# Editing a minibinder against a TniQ family protein

Target, a TniQ family protein from an unclassified Leptolyngbya: MAGYLYRLRLQNAVSAPSSLSESLGLGIALNRWEKFRFNPFPTEEELALLSEFCGETVERLLESLPPEHERKRFMIDTLRLCAACCVEAPYHRLKWQFNSVEGCDRYKIRLLSRCPGCKKKFAIVSKLWTQGECSCGMLLTRMVKYQAKY

Starting binder: MKLTERQKDLLFFAFMIALPRILEKYSKEDPKEVGMNSYLYYMAFEEFLETGDIDKLRENVKEIQKDSKNKEMGEDMLNVVDKLKKVVKKMQQ

All structures and binding outcomes here are computed predictions, not measurements.

## Alanine in place of Gly35

What is the net effect of this edit to the binder's second helix? Essentially none is predicted. Neither version settles into a reliable pose, so the starting binder remains the parent sequence.

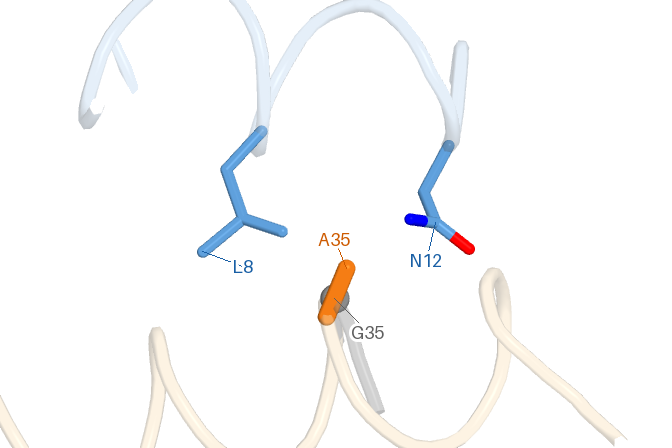
Alanine in place of Gly35 near target Leu8 and Asn12, with the old binder overlaid on the new pose (old side chain gray, new orange, target blue). Dashes in these pictures mark polar contacts in a single prediction; the discussion ignores those that don't recur across predictions.

## Lysine in place of Leu10, glutamine in place of Lys32

Does this pair weaken or strengthen the binder's grip? It is predicted to weaken it, and is dropped. Both poses are uncertain, so contacts offer no explanation.

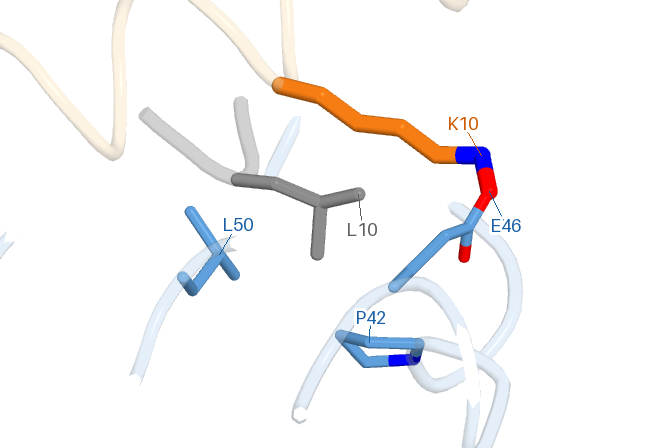
Lysine in place of Leu10, with target Pro42, Glu46 and Leu50.

## Histidine in place of Tyr42

How does this design rank against the parent sequence? Above it in predicted binding, so it becomes the parent. A credible pose emerges, with the histidine, on the second helix, against target Ile124. Its smaller, polar ring may fit there more easily.

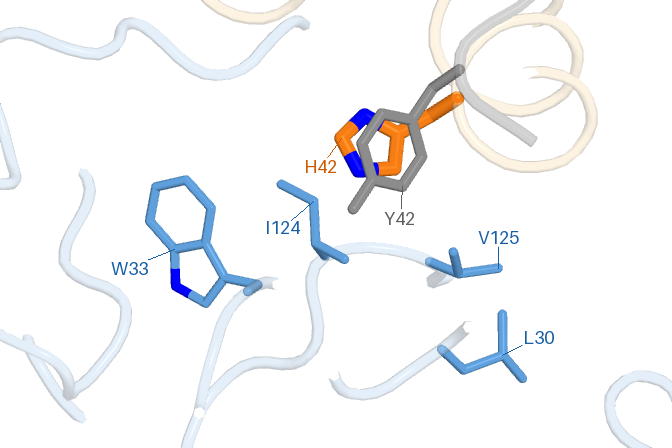
Histidine in place of Tyr42, with target Leu30, Trp33, Ile124 and Val125.

## Tyrosine in place of Phe15, valine in place of Ile64

What do these edits do to binding overall? They bring a large predicted loss and are discarded. Binder Phe15 only grazes target Phe53, and Ile64 has no steady contact, yet the edited binder loses its reliable pose. These sparse contacts do not explain why.

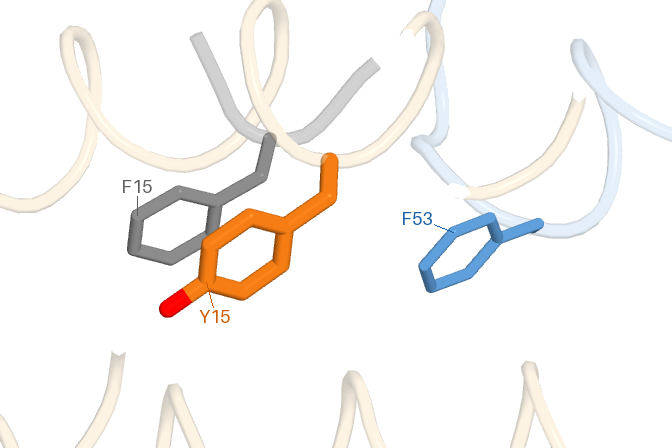
Tyrosine in place of Phe15, with target Phe53.

## Lysine in place of Glu24, asparagine in place of Glu50, methionine in place of Ile64, tyrosine in place of Asp67

Do these edits loosen or tighten the grip? They loosen it in the model, so the parent stays. Binder Lys24 gains packing on target Tyr91, while Met64 and Tyr67 contribute little contact. Neutral Asn50 gives up the glutamate's salt bridge to target Arg32 and its packing on Ile28 and Ala29, a plausible but unisolated cost.

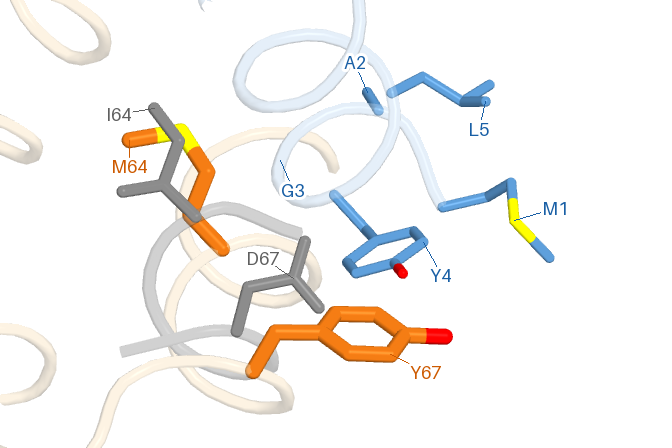
Tyrosine in place of Asp67 and methionine in place of Ile64, with target Met1 through Leu5.

## Arginine in place of Leu23

Where does this first-helix edit rank? Below the parent in predicted binding, and it is dropped. The arginine keeps leucine's contact with target Tyr91 and pairs with Glu22. However, the pose shifts and binder Glu5 loses its salt bridge to target Arg32, so the new charge pair may not repay the rearrangement.

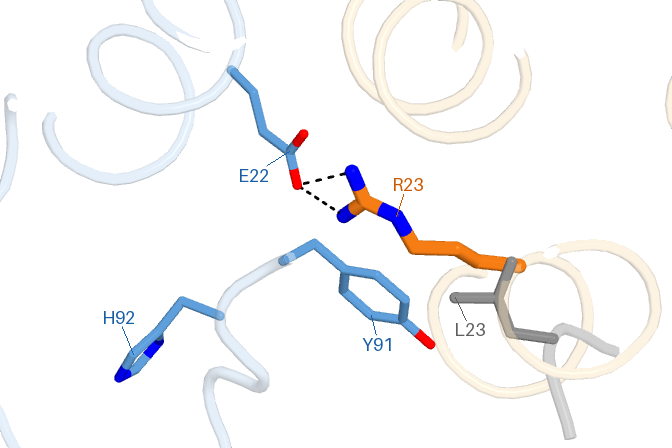
Arginine in place of Leu23, with target Glu22, Tyr91 and His92.

## Glutamine in place of Ile17, aspartate in place of Glu24

What is the net result of this pair? A predicted loss, so neither is kept. Binder Gln17 hydrogen-bonds to target Ser64, and Asp24 engages Tyr91 and Arg93. But the pose moves, and isoleucine's packing on target Cys54 and Leu94 disappears. That greasy patch probably prefers a nonpolar partner.

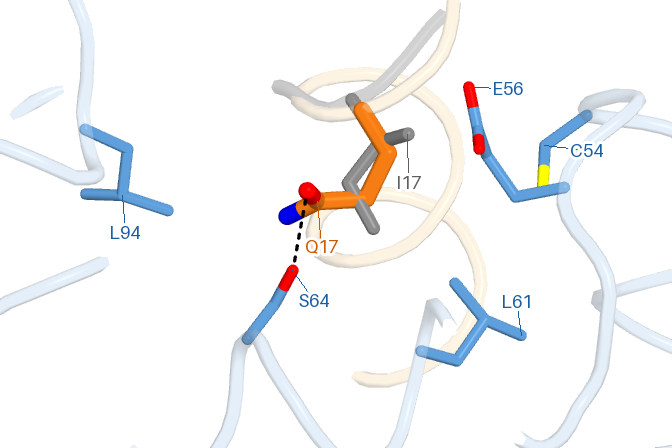
Glutamine in place of Ile17, with target Cys54, Leu61, Ser64 and Leu94.

## Alanine in place of Pro20, tyrosine in place of His42

Is the grip weaker or stronger with these edits? Weaker, the model predicts, and the parent stands. In a shifted pose, binder position 20 trades target Tyr91 for Tyr4, while position 42 leaves Ile124 and merely brushes Ile28, Ala29 and Arg32. This fits a preference for histidine, though either edit could contribute.

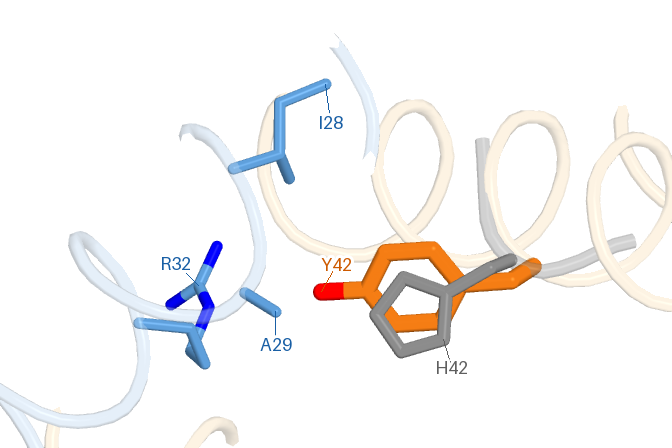
Tyrosine in place of His42 near target Ile28, Ala29 and Arg32, with the old binder overlaid on the new pose.

## Phenylalanine in place of His42

How does this design compare with the parent? It ranks lower in predicted binding and is set aside. Histidine rests on target Ile124, whereas phenylalanine yields no dependable pose. Since tyrosine also fares worse, aromaticity alone seems insufficient; histidine's size or ring nitrogens may matter.

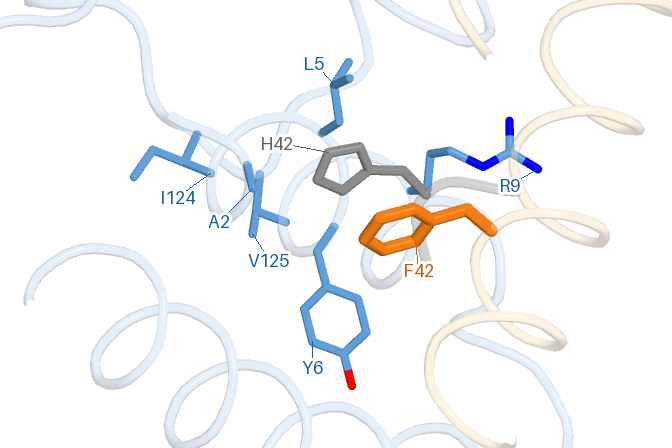
Phenylalanine in place of His42, with target Tyr6, Arg9, Ile124 and Val125.

## Methionine in place of Ala14, aspartate in place of Pro20, lysine in place of Met36, isoleucine in place of Glu46

What is the combined effect on binding? A large predicted gain, making this the parent. Binder Met14 extends alanine's contact with target Phe53 to Leu49 and Leu50. Ile46 replaces glutamate's Ala29 contact and hydrogen bond to the Leu30 backbone with packing on target Leu30 and Trp33. Binder Lys36 moves from target Thr130 to Val14, and Asp20 only skims Tyr91 through Leu94. Added hydrophobic packing may help, but this design cannot apportion credit.

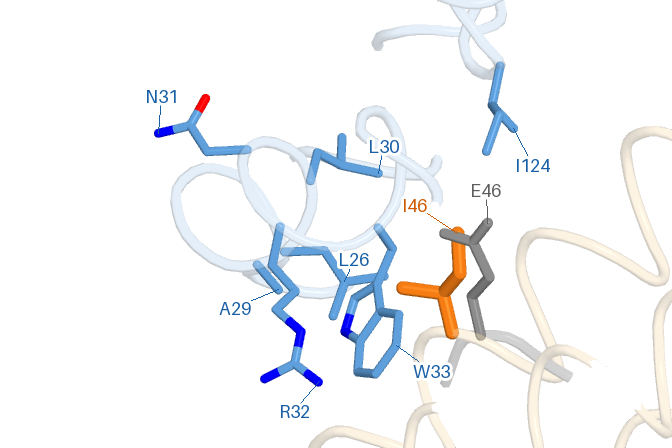
Isoleucine in place of Glu46, with target Ala29, Leu30, Arg32 and Trp33.

## Arginine in place of Pro31, tyrosine in place of Ile46, phenylalanine in place of Glu50, phenylalanine in place of Asn60

Does this set weaken or strengthen the hold? It greatly weakens the predicted hold and is discarded. Binder Arg31 adds a hydrogen bond to the target's Glu88 backbone. However, Tyr46 loses isoleucine's packing on target Trp33, Phe50 loses glutamate's hydrogen bond to that same residue, and Phe60 loses asparagine's contact with target Tyr6. The bulky rings may fit poorly.

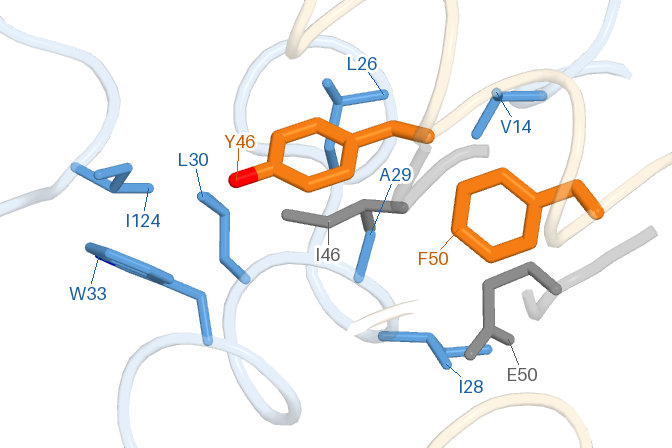
Tyrosine in place of Ile46 and phenylalanine in place of Glu50, with target Ile28, Ala29, Leu30 and Trp33.

## Glutamate in place of Ile46

Where does this reversal rank? Below the parent in predicted binding, so isoleucine stays. Glutamate still touches target Leu30 and Trp33, and adds Ala29 and Arg32, but forms no salt bridge. This single edit shows that isoleucine helps in the model, probably because a charge is costly against this nonpolar surface.

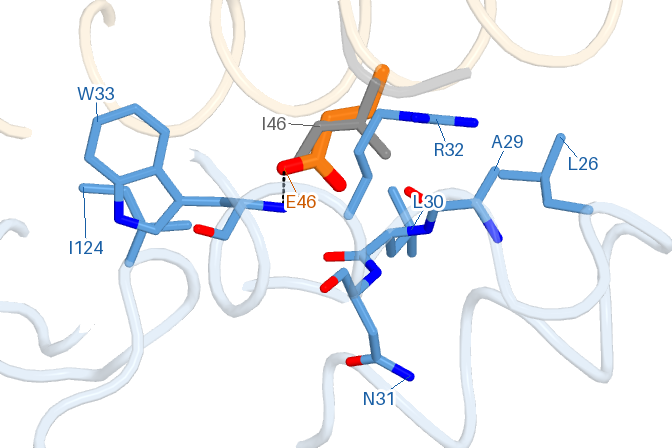
Glutamate in place of Ile46, with target Ala29, Leu30, Arg32 and Trp33.

## Phenylalanine in place of both Glu5 and Asp9

What is the net effect of these first-helix edits? A predicted loss, leaving the parent unchanged. Both rings pack on target Trp33, and binder Phe9 also meets Phe36 and Phe38. Yet both salt bridges to target Arg32 vanish, which the added packing apparently cannot offset.

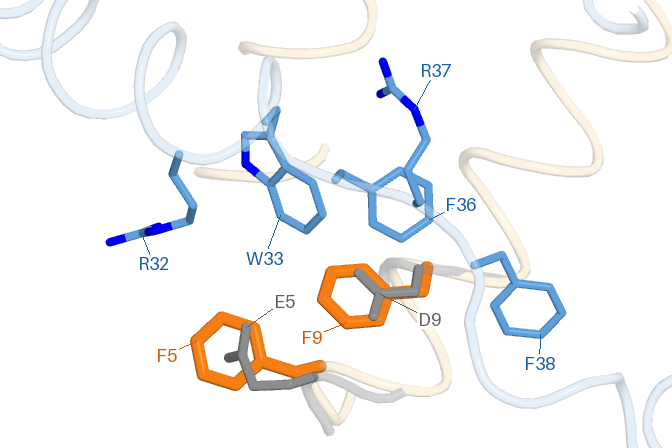
Phenylalanine in place of Glu5 and Asp9, with target Arg32, Trp33, Phe36 and Phe38.

## Glycine in place of Met14, arginine in place of Lys83

Do these edits loosen or tighten the grip? They are predicted to tighten it, and both enter the parent. Binder Arg83, on the fourth helix, keeps lysine's packing on target Phe53 and adds hydrogen bonds to the Phe53 and Cys54 backbone. Glycine surrenders most of methionine's contacts, but binder Leu10 now reaches target Leu49, and Leu11 and Phe15 reach Phe53. Removing bulk may let the first helix settle closer, though neither edit is tested alone.

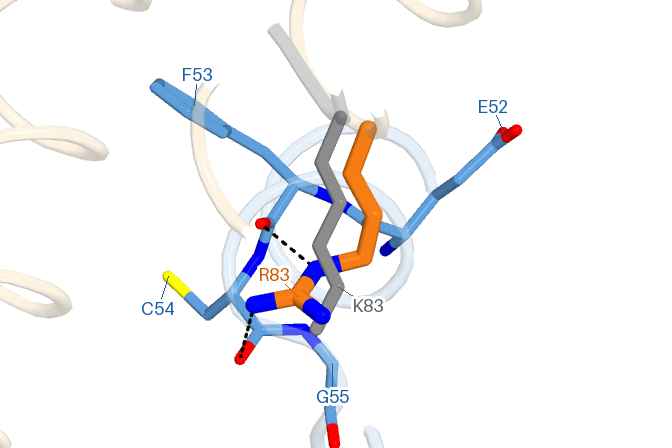
Arginine in place of Lys83, with target Glu52 through Gly55.

## Alanine in place of Glu5, arginine in place of Glu59

How does this design rank against the parent? About level in predicted binding, so the parent stays. Binder Ala5 gives up the salt bridge to target Arg32, and position 59 goes from grazing target Gly3 to no steady contact. Glu5's bridge thus looks dispensable, perhaps because binder Asp9 remains.

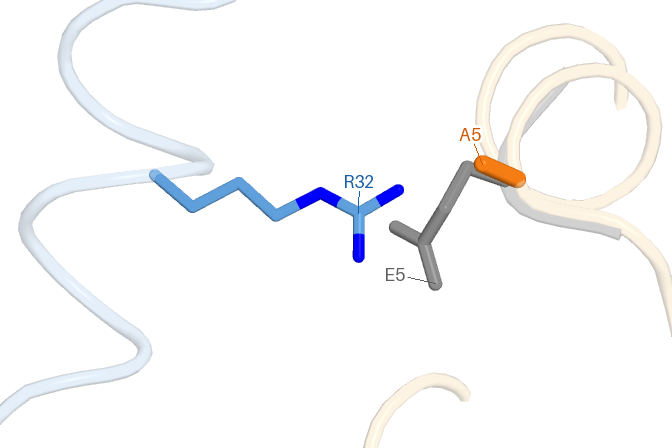
Alanine in place of Glu5, with target Arg32.

## What the target wants

The best design carries glycine in place of Ala14, aspartate in place of Pro20, lysine in place of Met36, histidine in place of Tyr42, isoleucine in place of Glu46 and arginine in place of Lys83. Its predicted binding far exceeds the starting binder's, with a confidently modelled interface.

Final binder: MKLTERQKDLLFFGFMIALDRILEKYSKEDPKEVGKNSYLYHMAFIEFLETGDIDKLRENVKEIQKDSKNKEMGEDMLNVVDRLKKVVKKMQQ

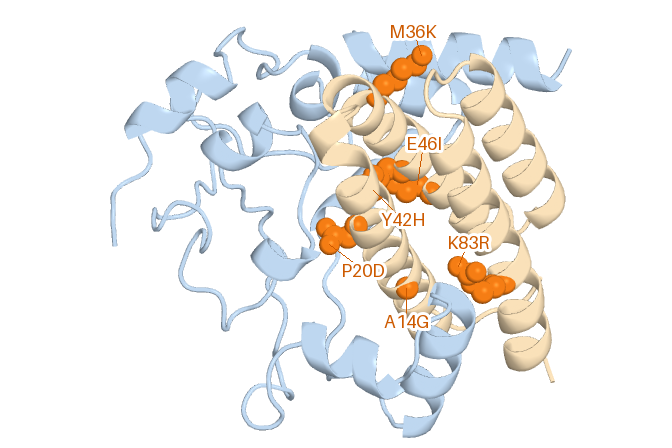
The final complex, target pale blue and binder pale orange, with side chains that differ from the start as orange spheres.

The predictions favor a hydrophobic first helix: binder Leu10, Phe12, Phe13, Met16 and Ile17 cover a surface including target Trp33, Phe36, Phe38, Leu50 and Leu94. Binder Leu11, Phe15, Phe45, Val80 and Leu84 surround target Phe53, and position 14 needs no bulk, at least alongside Arg83. On the second helix, the best-supported choices are histidine at 42, against target Ile124, and isoleucine at 46, near target Trp33.

Polar partners complete the modelled interface: binder Asp9 pairs with target Arg32, Glu50 hydrogen-bonds to target Trp33, and Arg83 engages the target backbone at Phe53 and Cys54.

The predictions disfavor larger rings at binder position 42, glutamate at 46, arginine at 23, and phenylalanine replacing both acids at 5 and 9. Less certainly, since these edits come with others, they argue against glutamine at 17, tyrosine at 15 or 46, and removing the acid at 50.